# Substitutions in a nanobody against UPF0235 protein CVU57_23685

The target is UPF0235 protein CVU57_23685, from unclassified Deltaproteobacteria.

Target sequence: MAGKDGDTYRIKITAPPVEGKANHALIDYLSGILEVPKGNVQIVSGESSRMKTLRIAGRSLKEIHERLDAAML

Starting nanobody, numbered sequentially along the chain: QVQLVESGGGLVQAGGSLRLSCAASGRTISTYMVGWFRQAPGKERDIVAAIKRRDGRTYYADSVKGRFTISRDNAKNTVYLQMNSLKPEDTAVYYCNAMRYDRRGFELDASWGQGTQVTVSS

A model of the two together, with the target as the first chain:
Amino acid sequence: MAGKDGDTYRIKITAPPVEGKANHALIDYLSGILEVPKGNVQIVSGESSRMKTLRIAGRSLKEIHERLDAAML
Amino acid sequence: QVQLVESGGGLVQAGGSLRLSCAASGRTISTYMVGWFRQAPGKERDIVAAIKRRDGRTYYADSVKGRFTISRDNAKNTVYLQMNSLKPEDTAVYYCNAMRYDRRGFELDASWGQGTQVTVSS
Repeated sequence: MAGKDGDTYRIKITAPPVEGKANHALIDYLSGILEVPKGNVQIVSGESSRMKTLRIAGRSLKEIHERLDAAML
Repeated sequence: QVQLVESGGGLVQAGGSLRLSCAASGRTISTYMVGWFRQAPGKERDIVAAIKRRDGRTYYADSVKGRFTISRDNAKNTVYLQMNSLKPEDTAVYYCNAMRYDRRGFELDASWGQGTQVTVSS
């Protein structure tokens, strides 16, 4: 895993009946935490499933770790 | 994985109060950052309030500051949203979200509840 063009992160989401809005809210929330444009956080598999994979671009792996740790502490 | 069930929604007159509950099972809620989001018909789902995992620090959207309070009861594995001075524009389905990052596995564990309807009549 590495590189500027993105790494894949696995995210588990319990989806309510209105799925599109939940995914959008999560993407918006994560893009704010990571300080990247919304387009840099994308669901690349499992959009309609409880187990989704996101691709995050625009930050190094180290920066992503640091920002997620800080937000969740 | 954590399972979340919201409750406490209902119909209330403007100026009234409701307390929402987000009961967690499967995992300990205090290991998660928990947020309340809301979604009105035809609108996006927006954050309302959040409580951080470790120190319990809170965040509030400007539209609810001074009226809503998020809190956590670790013994009951539950997060609450106390909503006072309710306005018709607070009408929405309210969802709780729990998020935890596992740096070792490079995983986000994120879960939503099913939602609870809040309707504020004028």

All structures here were computed, and every binding outcome is a prediction drawn from them rather than a measurement.

## Round 1: p.Arg53Ala + p.Met99Val + p.Leu108Asp

In the binder, Arg53 of CDR2 touched target Met72. In CDR3, Met99 lay against target Leu26, Tyr29 and Met72, while Leu108 met target Ile11, Leu30 and Met72 and paired backbones with Lys12.

Predicted binding was weaker, with no reliable pose. Putting a charge among hydrophobic residues was a plausible cost, though Asp108 was not tested alone.

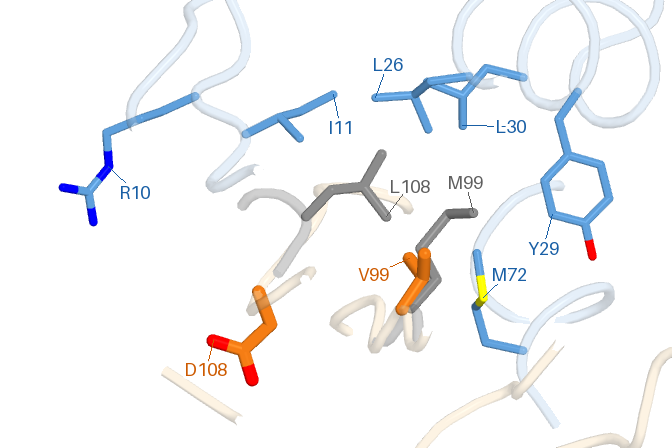
Substitutions p.Leu108Asp + p.Met99Val, laid onto the earlier pose near target Ile11, Tyr29 and Leu30, with old side chains gray, new ones orange and target residues blue. In every panel, a dashed line is a polar contact in that particular model; the discussion ignores those that don't recur across predictions.

## Round 2: p.Thr31Ala + p.Gly105Asp + p.Asp109Glu

Binder Thr31 (CDR1), Gly105 and Asp109 (both CDR3) had no consistent target contact.

Predicted binding improved, and this design became the incumbent. Glu109 only grazed target Thr14, while binder Tyr101 gained target Met72 and binder Ala110 gained target Leu26. The loop may have settled differently, but no single substitution could be credited.

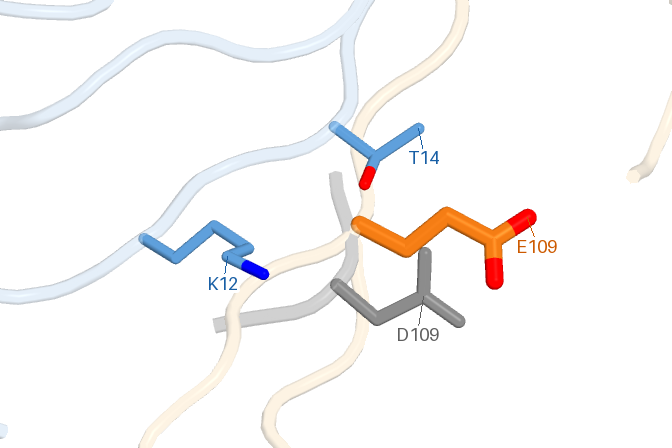
Substitution p.Asp109Glu with target Lys12 and Thr14.

## Round 3: p.Arg54Thr + p.Arg103Trp + p.Leu108Thr

Binder Arg54 (CDR2) touched target Leu73, and Arg103 (CDR3) formed a salt bridge with target Asp69. Leu108 contacted target Ile13, Leu30 and Met72, its backbone bonded to Lys12 and Thr14.

Predicted binding was much weaker, and the pose was uncertain. Losing either the charge pair or the hydrophobic leucine could have contributed.

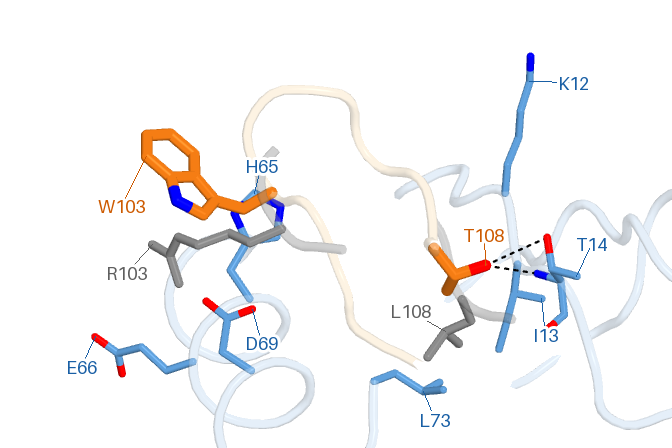
Substitutions p.Leu108Thr + p.Arg103Trp with target Ile13, His65 and Asp69.

## Round 4: p.Leu108Ala

Binder Leu108, lying along the target's Lys12–Thr14 strand and reaching Leu30 and Met72, was shortened on its own.

This reduced predicted binding. Ala108 kept the backbone hydrogen bonds and target Ile13 but lost Leu30 and Met72. Strand pairing apparently could not replace a side chain reaching into the hydrophobic patch.

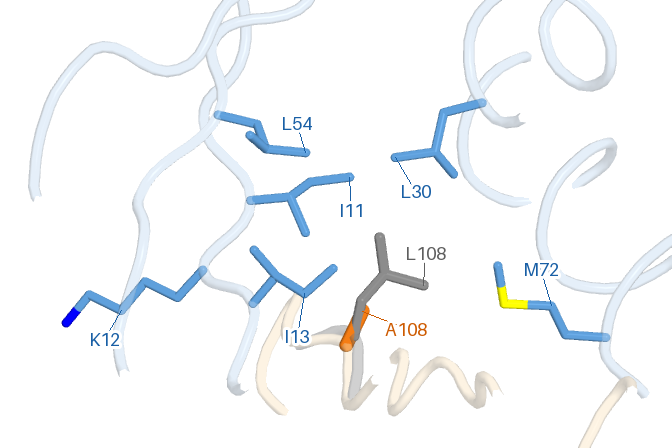
Substitution p.Leu108Ala with target Ile13, Leu30 and Met72.

## Round 5: p.Ala31Thr + p.Arg54Ser + p.Met99Ile

Binder Ala31 had no regular partner, Arg54 touched target Leu73, and Met99 rested on target Tyr29 and Met72.

Predicted binding was essentially unchanged, so the incumbent stayed. Thr31 remained free, Ser54 still touched Leu73, and Ile99 added target Leu26 to the methionine's contacts. Similar packing probably explained the similar result.

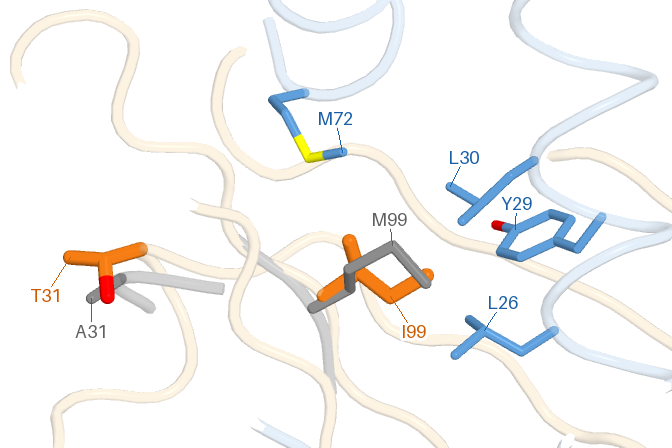
Substitutions p.Met99Ile + p.Ala31Thr with target Leu26, Tyr29 and Met72.

## Round 6: p.Met99Leu

Binder Met99, still against target Tyr29 and Met72, became leucine.

Predicted binding was stronger, giving a new incumbent. Leu99 kept both partners, while binder Glu44 added packing against target Lys21 and binder Phe106 gained target Ile64. Leucine is less flexible than methionine and may have seated the loop better.

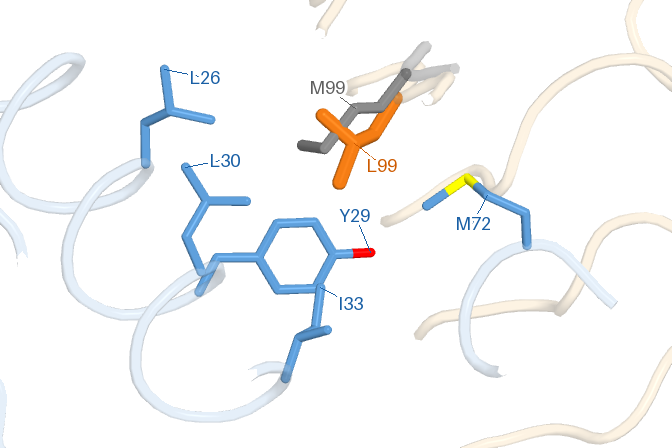
Substitution p.Met99Leu with target Tyr29, Leu30 and Met72.

## Round 7: p.Asp105Arg

This substitution reversed the charge of binder Asp105, which had no lasting target contact.

Predicted binding improved, and Arg105 was carried forward. It found no partner either, although binder Trp112 gained target Val18. The contacts offered no clear explanation.

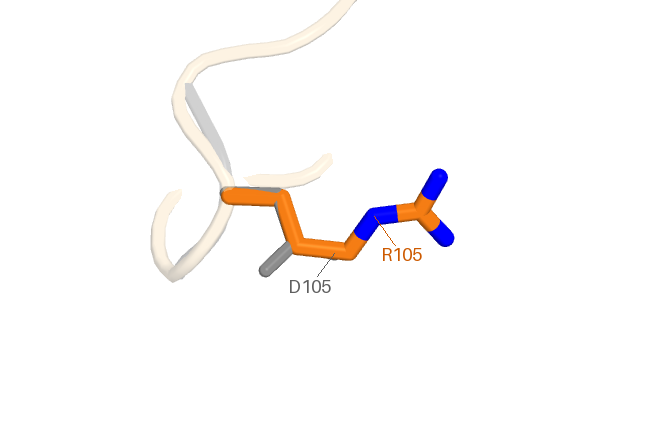
Substitution p.Asp105Arg, with no target residue near enough to draw.

## Round 8: p.Leu99Ile + p.Phe106Met + p.Glu107Val

In CDR3, Leu99 touched target Tyr29 and Met72, Phe106 nestled among target Tyr9, Ile11, Leu61, Ile64 and His65, and Glu107 brushed target Ile11 and Lys12.

Predicted binding fell sharply. Ile99 added target Leu26 and Val107 leaned on Lys12. Met106 gained a backbone bond to Lys12 but packed only against Leu61 and His65. The missing aromatic ring was a likely cause, though it was not isolated.

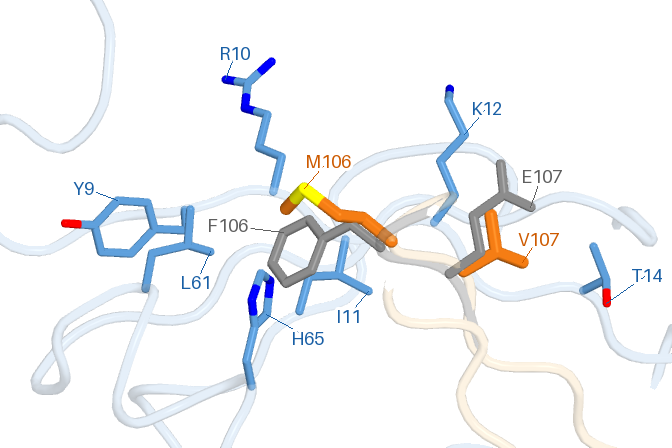
Substitutions p.Phe106Met + p.Glu107Val with target Tyr9, Ile11, Leu61 and His65.

## Round 9: p.Leu108Trp

Binder Leu108 sat against target Ile11, Ile13 and Leu30, with backbone bonds to Lys12 and Thr14.

With tryptophan, predicted binding was far weaker. Trp108 reached target Tyr9, Leu34 and Leu68, but its backbone bonds shifted to Arg10 and Lys12, and binder Met33 lost target Tyr29. The bulky ring seemed to push the paired strands out of register, so extra contacts did not mean a better fit.

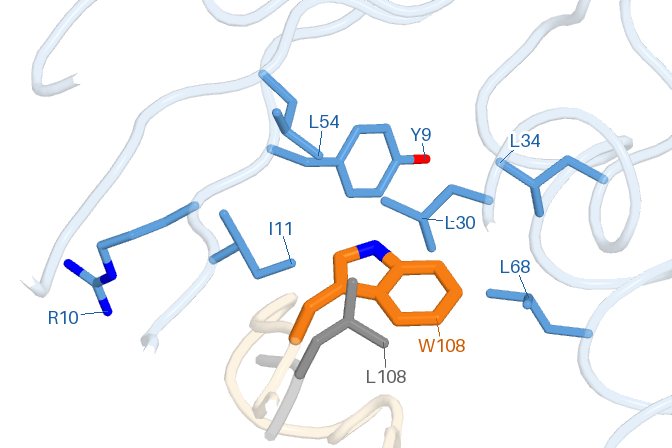
Substitution p.Leu108Trp with target Arg10, Ile11, Leu30 and Leu34.

## Round 10: p.Lys52Ile + p.Leu99Ile + p.Ala110Gln

Binder Lys52 (CDR2) touched target Ala71 and Leu73, and Leu99 touched target Tyr29 and Met72. Ala110 (CDR3) met target Leu26 and paired backbones with Thr14.

Predicted binding was reduced. Ile52 moved to target Ile33, Ile99 kept only Tyr29, and Gln110 traded Leu26 for target Ile13 and Ala15. Binder Glu44 lost its salt bridge to target Lys21, suggesting a wider shift that no one substitution could be blamed for.

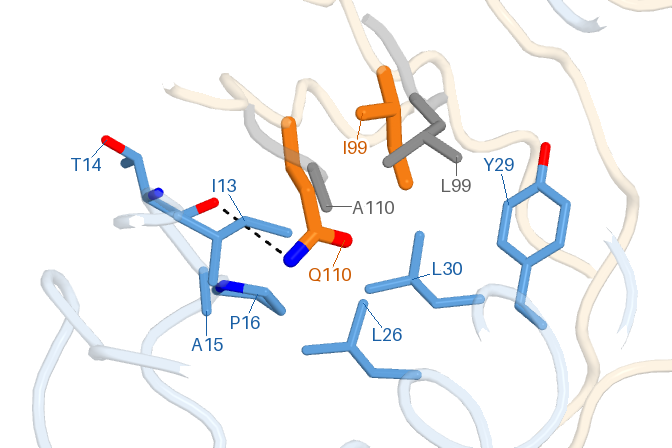
Substitutions p.Ala110Gln + p.Leu99Ile with target Ile13, Ala15, Leu26 and Tyr29.

## Round 11: p.Arg103Lys + p.Leu108Gln

Binder Arg103 touched target His65 and formed a salt bridge with Asp69, while Leu108 occupied the target patch of Ile11, Ile13 and Leu30.

Predicted binding was greatly reduced, and no dependable pose emerged. Lysine preserved the charge, making the polar glutamine the likelier cause.

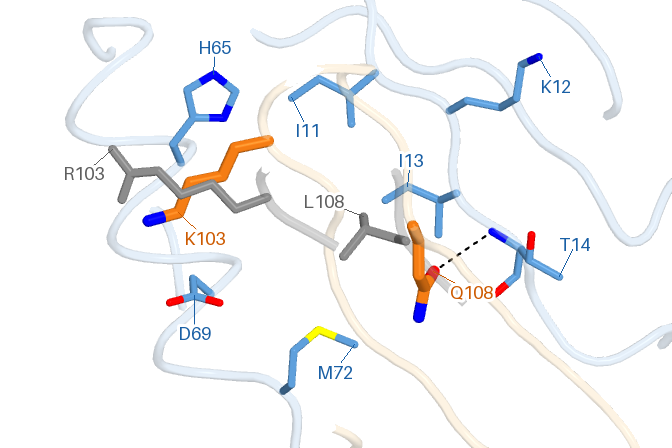
Substitutions p.Leu108Gln + p.Arg103Lys with target Ile11, Ile13, His65 and Asp69.

## Round 12: p.Arg54Asn

Binder Arg54 rested on target Leu73 and shared a backbone hydrogen bond with it.

Predicted binding held about level, and the incumbent remained. Asn54 kept the packing without the bond, suggesting that this contact at the target's tail mattered little.

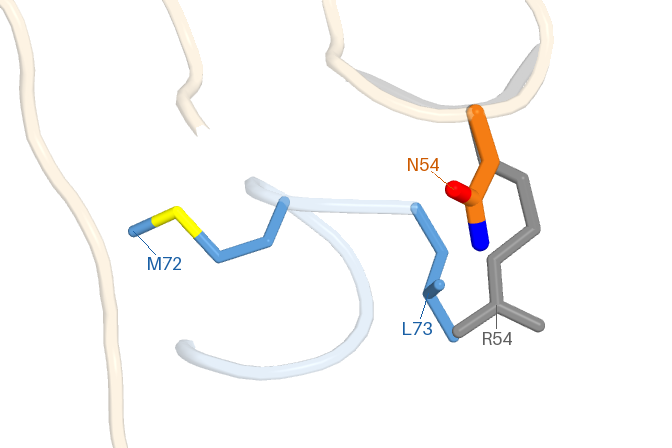
Substitution p.Arg54Asn with target Met72 and Leu73.

## Round 13: p.Leu108Ser

Serine replaced binder Leu108, the partner of target Ile11, Ile13 and Leu30.

Predicted binding was much weaker. Ser108 retained the backbone bonds and Ile13 but lost Ile11 and Leu30. Like alanine it probably left a gap, and its hydroxyl likely suited the nonpolar surroundings poorly.

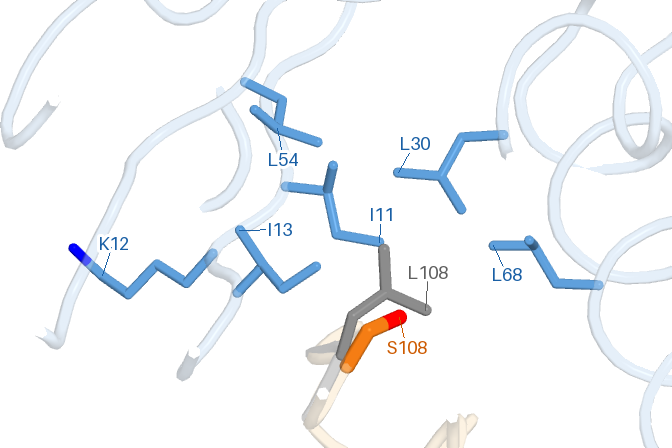
Substitution p.Leu108Ser with target Ile11, Ile13 and Leu30.

## Round 14: p.Lys52Gly + p.Ala110Thr

Binder Lys52 lay against target Ala71 and Leu73, while Ala110 touched target Leu26 and bonded to the Thr14 backbone.

The pair strengthened predicted binding and became the incumbent. Gly52 only skimmed Ala71, whereas Thr110 kept alanine's contacts and added target Ile13 and Ala15. Threonine's branched side chain suits strands and may have filled this spot better, but removing the lysine could also have helped.

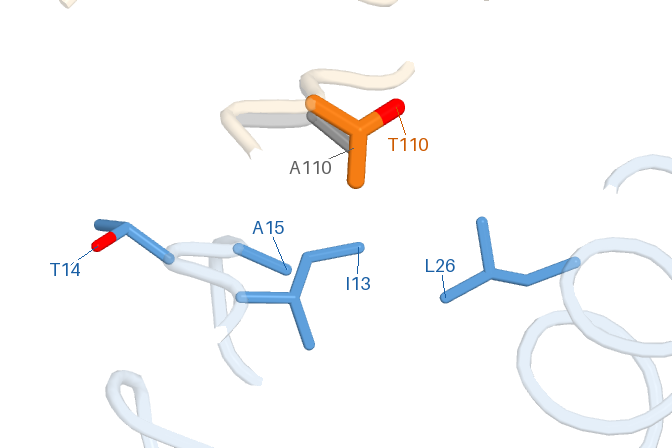
Substitution p.Ala110Thr with target Ile13, Thr14, Ala15 and Leu26.

## Round 15: p.Arg53Tyr + p.Arg103His

Binder Arg53 now held target Asp69 through a salt bridge and a hydrogen bond to its backbone, and Arg103 touched target His65.

Predicted binding barely moved, and neither substitution was kept. Tyr53 lay against target Ala71, while His103 retained His65 and hydrogen-bonded to Asp69, perhaps making up for the lost bridge.

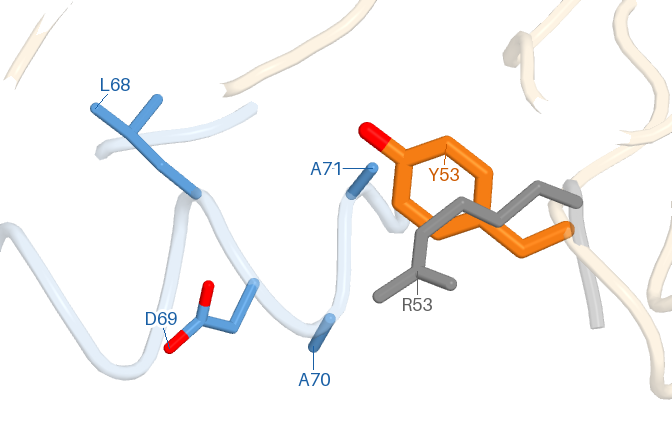
Substitution p.Arg53Tyr with target Asp69 and Ala71.

## Round 16: p.Leu99Gly

Binder Leu99 was packed against target Tyr29 and Leu30.

Predicted binding dropped steeply, leaving no trustworthy pose. Glycine probably both emptied a hydrophobic site and loosened CDR3.

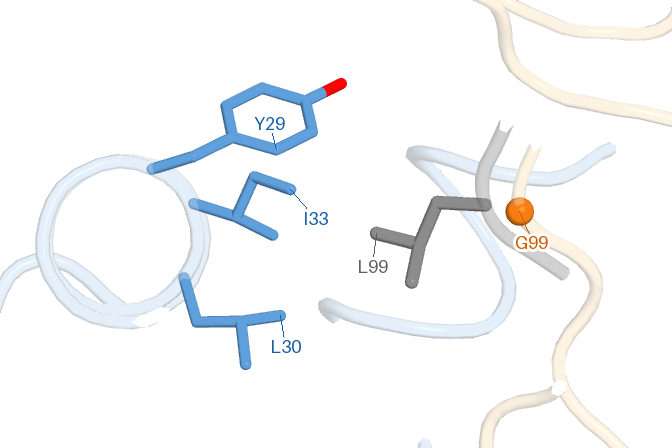
Substitution p.Leu99Gly with target Tyr29, Leu30 and Ile33.

## Round 17: p.Asn97Gly

Binder Asn97, at the base of CDR3, only lightly touched target Tyr29.

Predicted binding was far weaker. Gly97 had no consistent contact, binder Glu44 lost its salt bridge to target Lys21, and binder Thr110 lost target Ala15. These distant effects suggested that the asparagine supported the loop's shape.

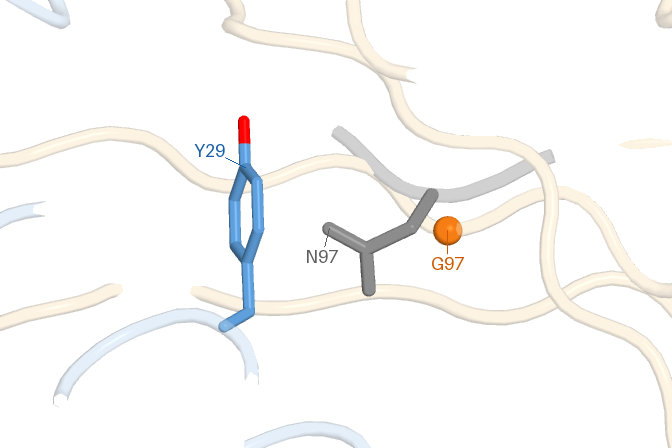
Substitution p.Asn97Gly with target Tyr29.

## Round 18: p.Gly35Val + p.Tyr101Val + p.Thr110Trp

Binder Gly35 (CDR1) grazed target Tyr29. Tyr101 (CDR3) touched target Ile11, His65, Leu68 and Asp69 and hydrogen-bonded to His65. Thr110 met target Ile13, Ala15 and Leu26.

Predicted binding was severely reduced, and the pose could not be trusted. Crowding at 35 or 110 and the loss of tyrosine's ring and hydroxyl were all plausible causes.

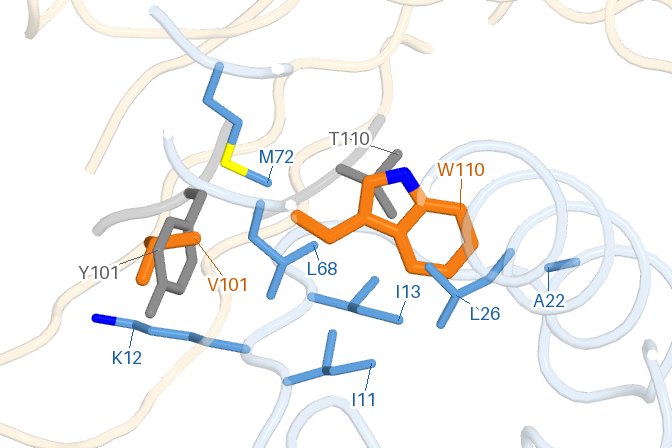
Substitutions p.Thr110Trp + p.Tyr101Val with target Ile11, Ile13, Leu26 and Leu68.

## What this target wants from a binder

The best design came from round 14 and carried p.Thr31Ala + p.Lys52Gly + p.Met99Leu + p.Gly105Arg + p.Asp109Glu + p.Ala110Thr. Its interface was confidently modelled, and its predicted binding was far stronger than the starting nanobody's.

Final sequence: QVQLVESGGGLVQAGGSLRLSCAASGRTISAYMVGWFRQAPGKERDIVAAIGRRDGRTYYADSVKGRFTISRDNAKNTVYLQMNSLKPEDTAVYYCNALRYDRRRFELETSWGQGTQVTVSS

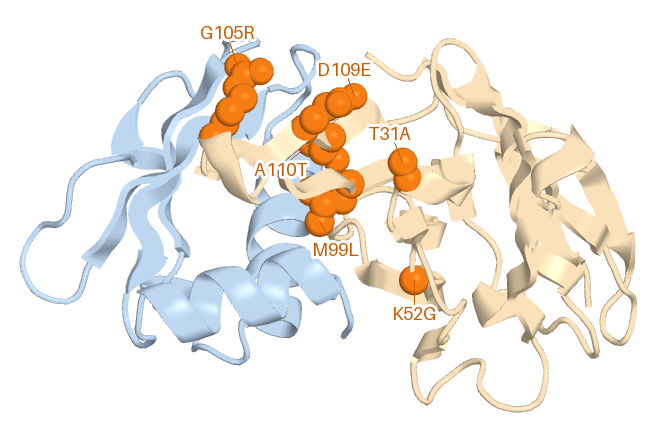
The final complex, with the target pale blue, the binder pale orange and side chains that differ from the start as orange spheres.

The predictions favored a CDR3 that paired backbones with target Lys12 and Thr14 while covering the hydrophobic surface between that strand and the helices. Binder position 108 did best with leucine, against target Ile11, Ile13, Leu30 and Leu68. Position 99 also favored leucine, against target Tyr29 and Leu30. The best design had aromatic rings at 101 and 106, around target Ile11 and His65, and a compact threonine at 110, though these were never varied alone.

On the binder's framework, Phe37, Ile47 and Trp112 covered the target helix bearing Ala25 and Tyr29, and Glu44 paired with target Lys21; none was substituted. Binder positions 53, 54 and 103 tolerated some replacements, and arginine beat aspartate at 105 for reasons that remained unclear.

The predictions argued against small, polar or oversized side chains at binder position 108, and against glycine at 97 or 99. Throughout, they favored a snug hydrophobic fit that left the strand pairing in place.